Designing an antibody fragment against a 1,3-beta-glucan synthase regulator

The target is a protein described as a 1,3-beta-glucan synthase regulator, possibly just one domain of it.

Target: MADIQDLIDRLNSSSKHEIFWLGAADKSQISNLENALMLTFPEDFKVFLEKTGGGGVVEQEISGIEDNNALAEFGGTIFYDTNYCRKEYSLPDNLVVIYLKDDEVCWCIDTSKNNNGVVVSFDLFSKKIAKNLFPSFYDFFKEYVELRS

The binder is an antibody Fv, starting from: VH: EVQLQESGPSLVKPSQTLSLTCSVTGDLVSSKEWSWIRKFPGNKLEYMGYIKKDGRAFYHPSLKSRISITRDTSKNQYYLQLNSVTTEDTATYYCASGDRRVWGAGTTVTVSS VL: DIVLTQSPATLSVTPGDSVSLSCRASQSVLYDLHWYQQKSHESPRLLIKYADIRISGIPSRFSGSGSGTDFTLSINSVETEDFGMYFCQQTRLFPYTFGGGTKLEIK

Backbone model:
Amino acid sequence: MADIQDLIDRLNSSSKHEIFWLGAADKSQISNLENALMLTFPEDFKVFLEKTGGGGVVEQEISGIEDNNALAEFGGTIFYDTNYCRKEYSLPDNLVVIYLKDDEVCWCIDTSKNNNGVVVSFDLFSKKIAKNLFPSFYDFFKEYVELRS
Amino acid sequence: EVQLQESGPSLVKPSQTLSLTCSVTGDLVSSKEWSWIRKFPGNKLEYMGYIKKDGRAFYHPSLKSRISITRDTSKNQYYLQLNSVTTEDTATYYCASGDRRVWGAGTTVTVSS
Amino acid sequence: DIVLTQSPATLSVTPGDSVSLSCRASQSVLYDLHWYQQKSHESPRLLIKYADIRISGIPSRFSGSGSGTDFTLSINSVETEDFGMYFCQQTRLFPYTFGGGTKLEIK
Repeated sequence: MADIQDLIDRLNSSSKHEIFWLGAADKSQISNLENALMLTFPEDFKVFLEKTGGGGVVEQEISGIEDNNALAEFGGTIFYDTNYCRKEYSLPDNLVVIYLKDDEVCWCIDTSKNNNGVVVSFDLFSKKIAKNLFPSFYDFFKEYVELRS
Repeated sequence: EVQLQESGPSLVKPSQTLSLTCSVTGDLVSSKEWSWIRKFPGNKLEYMGYIKKDGRAFYHPSLKSRISITRDTSKNQYYLQLNSVTTEDTATYYCASGDRRVWGAGTTVTVSS
Repeated sequence: DIVLTQSPATLSVTPGDSVSLSCRASQSVLYDLHWYQQKSHESPRLLIKYADIRISGIPSRFSGSGSGTDFTLSINSVETEDFGMYFCQQTRLFPYTFGGGTKLEIK
């Protein structure tokens, strides 16, 4: 948690990649999104959205809240990406899409009681969780930054 | 069944532009990501770039100044343009689906004076 | 760029042998490592996605393992149709990259 800002600063300081953040999201917009998706985000992910709104490295963006409008229906928003995967790929109600890896997998935060905060890989083809990738959004974001710094 | 087929010249002179077409059947070009990949003599593969569902294209940094990937949804095709070619661009060029499951047969392009 | 190093460059075997092909990444790619077969005069064929998920229609003698930086493609009891080139590819960090390949040939 305390280190989310440090990771943002590390990524912003890198000259390797073009960086684009969607812009800080208000707590009320984060709450609107939680209500619309009928789940609760882990605290470290909320902090990330409050500071950046999502985004990151161009072409490898983390899903977020665009224009401080949690319910905007554009690709790359959490709202659109999660609902699209729910509709088209039977994404479980407890998963939130945070990274559209490619046409075959997406990476999600699991908000279920037994696995809360774990970042998982969901295979869009088999419609199953394929891997537990990271124990938290923070650990995901740490590696995201380390690979791109 | 999704099928991909490359078409274009087999011989291009240095400094010219290489233009290739990938014809897509069995799916809409607007519904998936599509890529261009080439294989050099000596079996080295290079991922040249891809076009996303929204039409934005992304390119290997070493090619970024001279490559273009575009599509035409009415013809259900996507395209590769590679400007200012040299003999080092001699390769077999493949179009492929973003999920890596479907590849064209490949087209060999020789760049020679 | 993430460099993938495949070893050995050439692997000569008799049909019926079991073999392992190595792919090592210059930095972690987690599970975002895929294996392809390419026979003479054919396009690449995806065998294994995401380190260890076999593609539908690929024979069960093919399997993948590993994570992070070290990955293995195993072929249990090589058949004559298996001879050709094998490539690994990472899709963790753009630009996506391929290994240099392993040639599987008859002894």

The site includes two acid-rich target loops, Val58 to Glu61 and Lys101 to Glu104. Nearby are strand residues such as Trp107, Lys131 and Leu133, and helical residues Glu143, Leu147 and Arg148. Numbering runs sequentially along each chain, without an antibody numbering scheme.

Every structure and every effect on binding here is computed, not measured. Each round alters the parent, the best design so far.

Round 1. Problem: Light-chain Asp32 in CDR-L1 forms a salt bridge with target Lys101. Would you classify predicted binding with D32I as increased, decreased or unchanged? Solution: Greatly decreased, so the parent stays. The variant cannot be placed reliably on the target. Isoleucine probably leaves the lysine's charge without a partner.

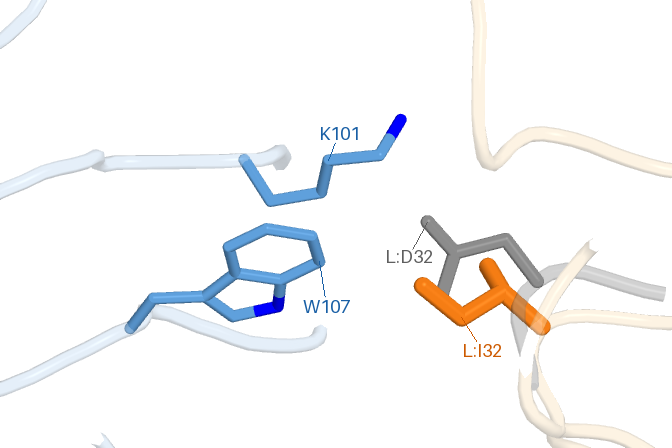
Light-chain D32I near target Lys101 and Trp107, with the old side chain gray, the new one orange and target residues blue. These views use one predicted model apiece and draw its polar contacts as dashes; the text counts only contacts that most of the models share.

Round 2. Problem: Light-chain Tyr50 in CDR-L2 hydrogen-bonds to target Asp102 and rests on Glu104 and Val105. Light-chain Arg92 in CDR-L3 contacts target Trp107 and Leu147 and pairs with Glu143, but lies near the like-charged Arg148. Does Y50F/R92K improve predicted binding? Solution: No, it is about the same, and the parent stays. Phe50 keeps the packing without the hydrogen bond, while Lys92 retains Trp107 and Glu143. Both substitutions may preserve enough of the original chemistry.

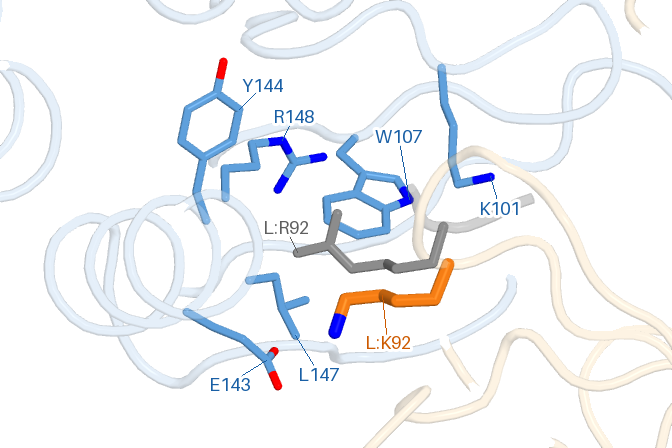
Light-chain R92K with target residues including Trp107, Glu143 and Arg148.

Round 3. Problem: Light-chain Arg92 still sits between target Glu143 and Arg148. Weaker or stronger in prediction: the binder with R92T? Solution: Stronger, making this the parent. Thr92 only grazes the target, while light-chain Leu93 gains contact with target Leu147. Removing a long, positive side chain near Arg148 may be worth more than the lost salt bridge.

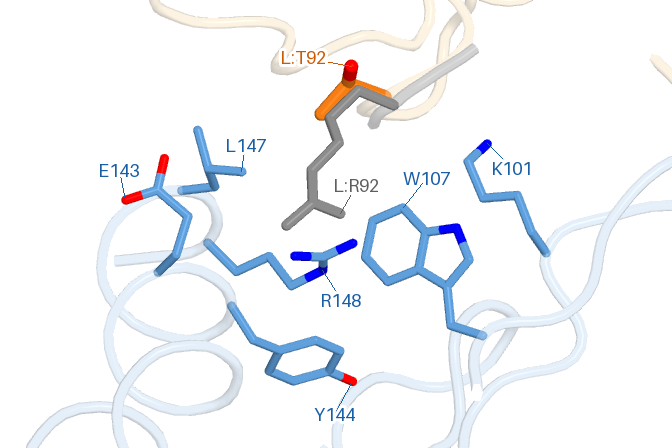
Light-chain R92T with target residues including Glu143, Leu147 and Arg148.

Round 4. Problem: Heavy-chain Leu28 in CDR-H1 has no lasting target contact, and light-chain Tyr31 in CDR-L1 lies against target Lys131 and Leu133. Is the interaction likely to be reinforced by heavy-chain L28S/light-chain Y31F? Solution: Yes, it is predicted to strengthen, and both carry forward. Ser28 makes no steady contact either, and Phe31 keeps the same neighbors. Phenylalanine may suit that largely nonpolar patch, but neither substitution can be credited alone.

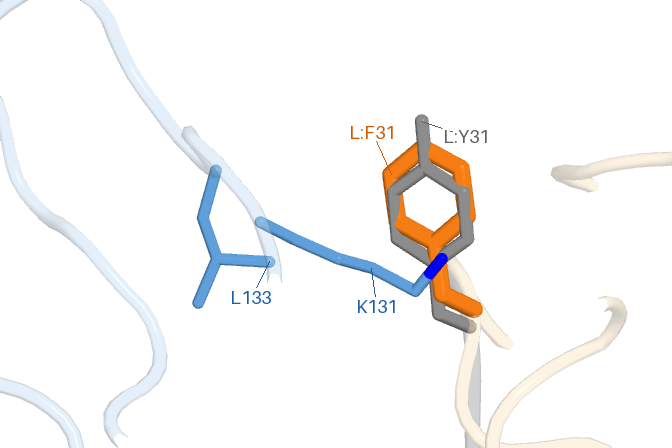
Light-chain Y31F beside target Lys131 and Leu133.

Round 5. Problem: Heavy-chain Arg101 in CDR-H3 forms a salt bridge with target Glu104 and leans on Phe125. Is predicted binding increased, decreased or unchanged by R101Y? Solution: Sharply decreased; the parent stays. Tyr101 merely brushes Glu104. A rigid, neutral ring probably suits this acidic edge less well than a flexible, positive side chain.

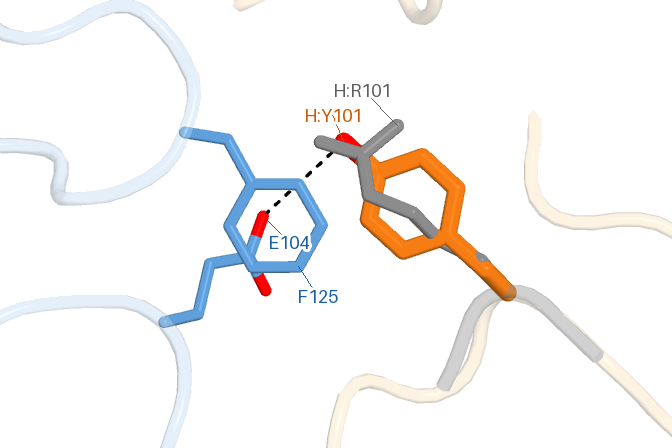
Heavy-chain R101Y near target Glu104 and Phe125.

Round 6. Problem: Heavy-chain Phe58 in CDR-H2 rests against target Glu59. Does F58H represent a predicted improvement? Solution: No, a regression, and it is dropped. His58 adds a hydrogen bond to Glu59, but heavy-chain Tyr50 loses its own, and the light-chain Asp32 salt bridge disappears. A nonpolar ring may fit better here.

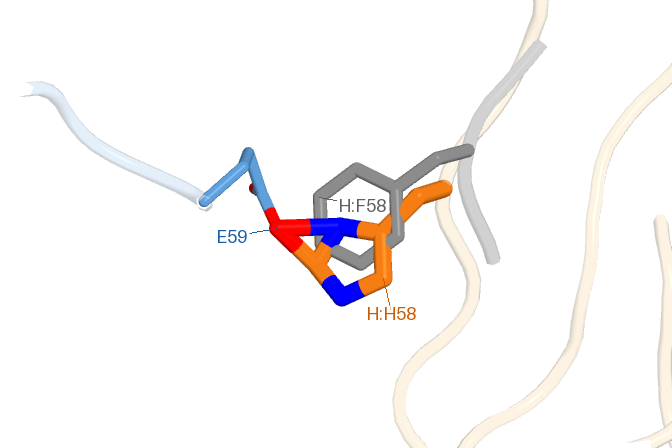
Heavy-chain F58H beside target Glu59.

Round 7. Problem: Heavy-chain Gly98 in CDR-H3 just reaches target Asp103. Is the binder with G98I expected to be weaker or stronger? Solution: Much weaker; the parent stays. Ile98 makes equally little contact, so the contacts explain little. The loop may need glycine's small size or backbone freedom.

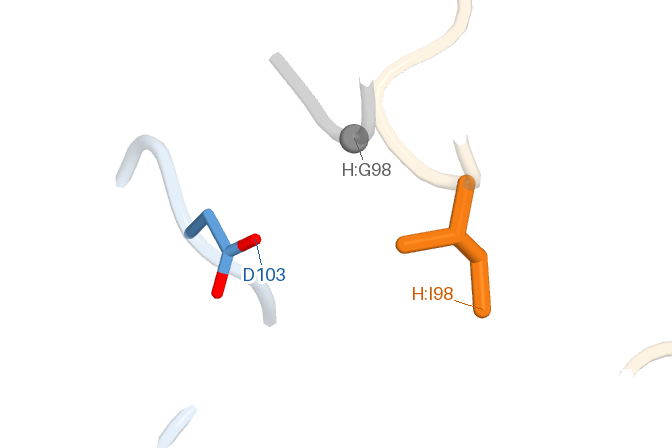
Heavy-chain G98I near target Asp103.

Round 8. Problem: Light-chain Leu93 in CDR-L3 nestles against target Leu147 and Arg148. Is L93K likely to reinforce the modelled interaction? Solution: No, it likely undermines it badly, and is dropped. Lys93 only skims target His17 and Leu147. It plausibly sacrifices hydrophobic packing while bringing positive charge toward Arg148.

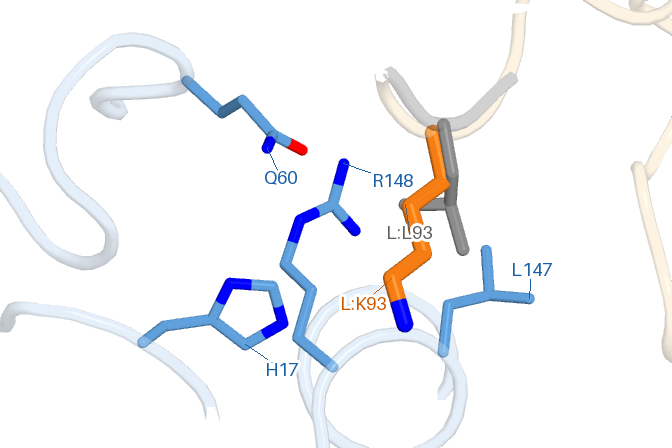
Light-chain L93K with target His17, Gln60, Leu147 and Arg148.

Round 9. Problem: Heavy-chain Arg101 engages target Glu104 and Phe125, while light-chain Ile53 in CDR-L2 grazes target Ala130 and Lys131. How would you classify the predicted effect of heavy-chain R101K/light-chain I53N on binding? Solution: Essentially unchanged; the parent stays. Asn53 remains peripheral, Lys101 holds no steady contact, and heavy-chain Lys32 picks up target Phe125. Losing this salt bridge therefore seems insufficient to explain round 5, where charge or shape may matter more.

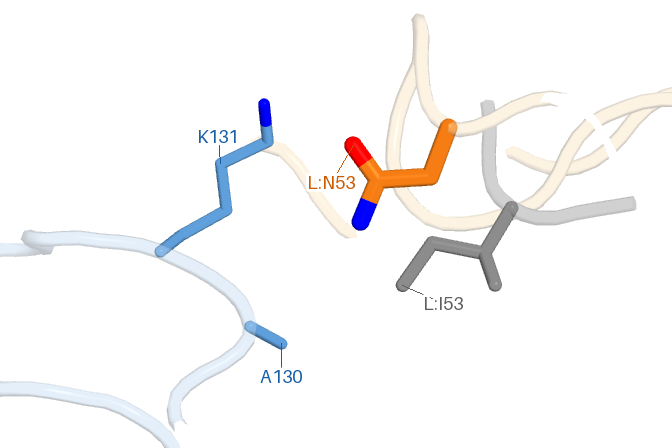
Light-chain I53N near target Ala130 and Lys131.

Round 10. Problem: Light-chain Tyr96 in CDR-L3 makes no persistent target contact. Does Y96E improve predicted binding? Solution: Yes, an improvement, and it becomes the parent. Glu96 also stays off the target. However, light-chain Thr92 gains a backbone hydrogen bond with target Gln60, light-chain Phe94 meets target Glu59, and heavy-chain Lys32 meets target Asp103. The benefit is probably indirect, through how the loops settle.

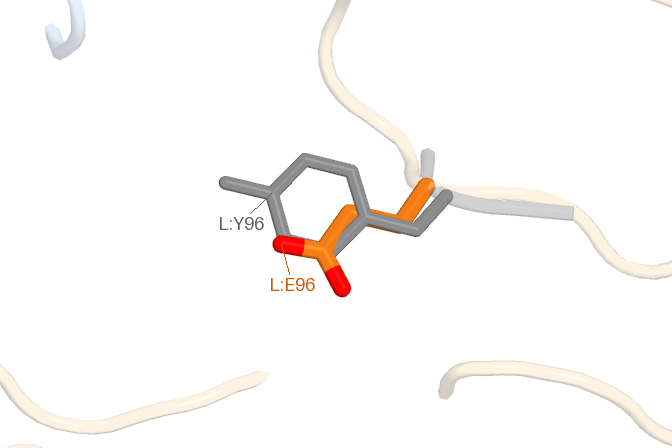
Light-chain Y96E, with no target residue close enough to be drawn.

Round 11. Problem: Heavy-chain Phe58 still lies on target Glu59. Weaker or stronger in the model: the binder with F58Y? Solution: Weaker; the parent stays. Tyr58 keeps that contact, but heavy-chain Arg56 loses its salt bridge with target Glu61. As with histidine, added polarity may disturb the neighbors.

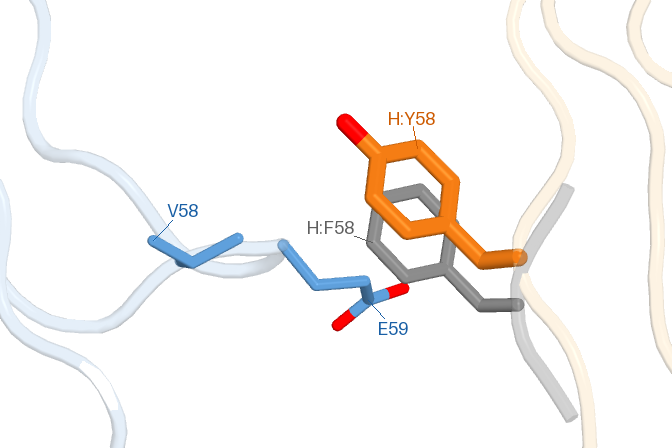
Heavy-chain F58Y beside target Val58 and Glu59.

Round 12. Problem: Light-chain Gln27 in CDR-L1 skims target Leu147. Light-chain Tyr50 rests on target Glu104 and Val105, with hydrogen bonds to Asp102 and, through backbone, Lys131. Is Q27I/Y50W likely to reinforce the interaction? Solution: No, it is predicted to weaken greatly, and both are dropped. Ile27 settles on Leu147, and Trp50 also reaches target Asp123 and Ala130 but loses both hydrogen bonds. The larger ring may shift the interface, though the two effects cannot be separated.

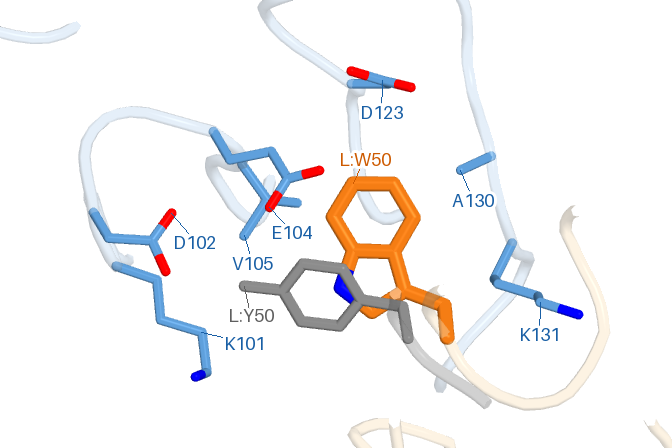
Light-chain Y50W among target residues including Asp102, Glu104, Val105 and Lys131.

Round 13. Problem: Heavy-chain Glu33 in CDR-H1 lies against target Asp103 and shares a backbone hydrogen bond with it, despite their like charges. Is predicted binding increased, decreased or unchanged by E33T? Solution: Decreased; the parent stays. Thr33 removes the charge conflict and adds a hydrogen bond, but heavy-chain Lys32 and Lys53 lose their hold on Asp103. Glutamate may help position those lysines.

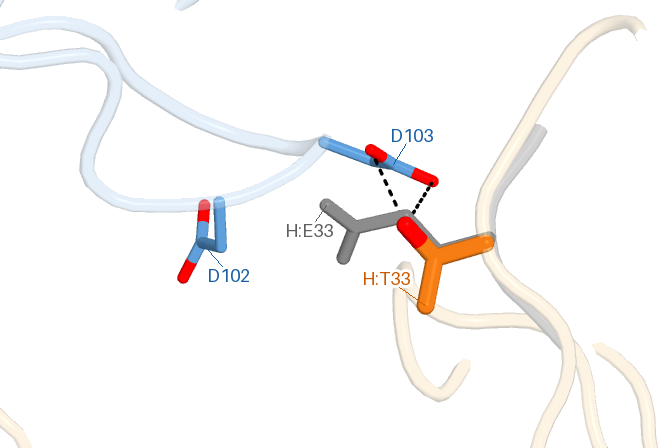
Heavy-chain E33T near target Asp102 and Asp103.

Round 14. Problem: Heavy-chain Lys32 in CDR-H1 presses against target Asp103. Does K32Y represent a predicted improvement? Solution: No, a large regression, and it is dropped. Tyr32 contacts target Phe125 instead, while heavy-chain Tyr50 and Arg56 let go of target Glu59 and Glu61. Lysine probably complements the acidic loop better.

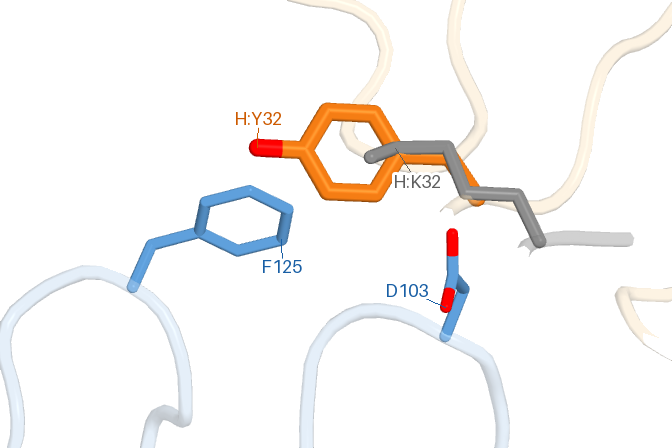
Heavy-chain K32Y with target Asp103 and Phe125.

Round 15. Problem: Light-chain Phe94 in CDR-L3 sits against target Glu59. Is the binder with F94S predicted to be weaker or stronger? Solution: Far weaker; the parent stays. Ser94 hardly reaches target Gln60, and heavy-chain contacts with both acidic loops are lost. Serine is probably too small to replace the ring's supporting surface.

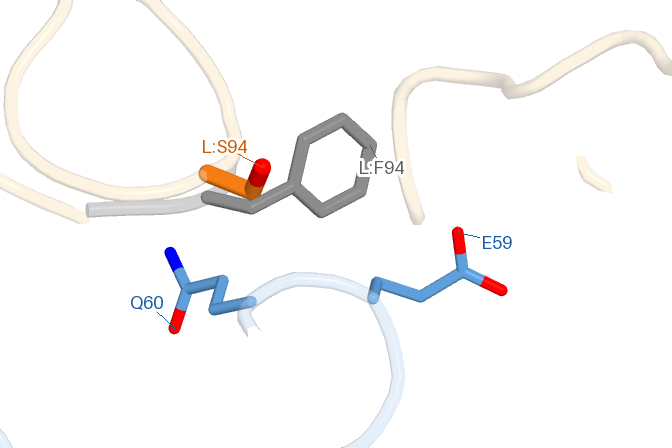
Light-chain F94S near target Glu59 and Gln60.

Round 16. Problem: Light-chain Leu30 in CDR-L1 contacts target Glu143 and Leu147. Is L30Q likely to reinforce the modelled interaction? Solution: No, it likely undermines it severely, and is dropped. Gln30 touches target Phe134 and hydrogen-bonds to Glu143, but leaves Leu147. The new bond apparently cannot repay the lost hydrophobic contact.

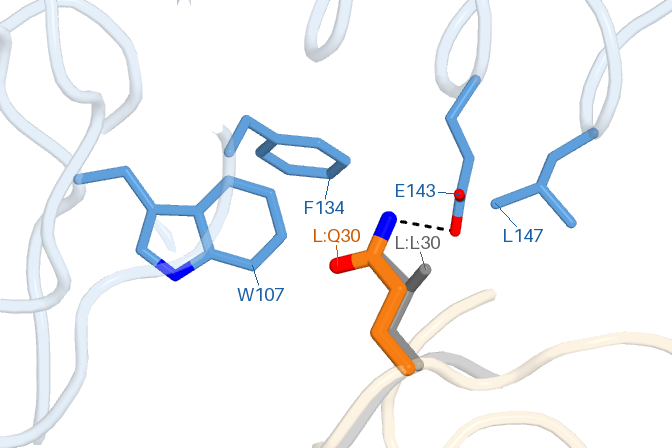
Light-chain L30Q with target Trp107, Phe134, Glu143 and Leu147.

Round 17. Problem: Heavy-chain Tyr50 and Phe58 in CDR-H2 both lie against target Glu59, with Tyr50 also hydrogen-bonding to it. How would you classify the predicted effect of Y50A/F58R on binding? Solution: Greatly decreased; the parent stays. Ala50 loses contact, and Arg58 touches Glu59 without forming a salt bridge. Removing both rings probably dismantles the surface around Glu59, though neither substitution can be blamed alone.

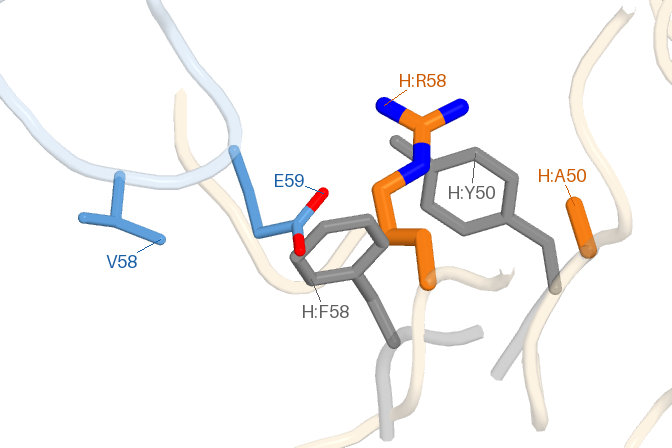
Heavy-chain Y50A/F58R near target Val58 and Glu59.

The best design comes from round 10 and carries heavy-chain L28S and light-chain Y31F/R92T/Y96E. It is predicted to bind far better than the start, with a confidently modelled interface.

Final design: VH: EVQLQESGPSLVKPSQTLSLTCSVTGDSVSSKEWSWIRKFPGNKLEYMGYIKKDGRAFYHPSLKSRISITRDTSKNQYYLQLNSVTTEDTATYYCASGDRRVWGAGTTVTVSS VL: DIVLTQSPATLSVTPGDSVSLSCRASQSVLFDLHWYQQKSHESPRLLIKYADIRISGIPSRFSGSGSGTDFTLSINSVETEDFGMYFCQQTTLFPETFGGGTKLEIK

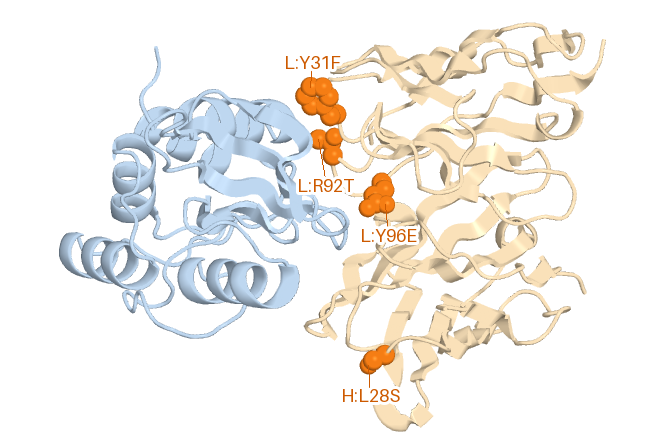
The final complex, with the target pale blue, the binder pale orange and side chains that differ from the start as orange spheres.

Against this target, the predictions favor complementary charge around the Lys101 to Glu104 loop. Light-chain Asp32 meets target Lys101, while heavy-chain Lys32, Lys53, Arg100 and Arg101 face the acids. Light-chain Lys49 and Asp52, never varied, add salt bridges to target Glu104, Asp123 and Lys131.

Target Glu59 favors aromatic neighbors: heavy-chain Tyr50 and Phe58, and light-chain Phe94. Around target Leu133 and Leu147, the predictions favor nonpolar light-chain Leu30, Phe31 and Leu93, with a short, neutral residue at light-chain 92. They also favor keeping heavy-chain Gly98 and Glu33, and placing glutamate at light-chain 96.

They discourage positive charge near target Arg148, tyrosine at heavy-chain 32 or 101, and trading a well-seated nonpolar side chain for an extra hydrogen bond.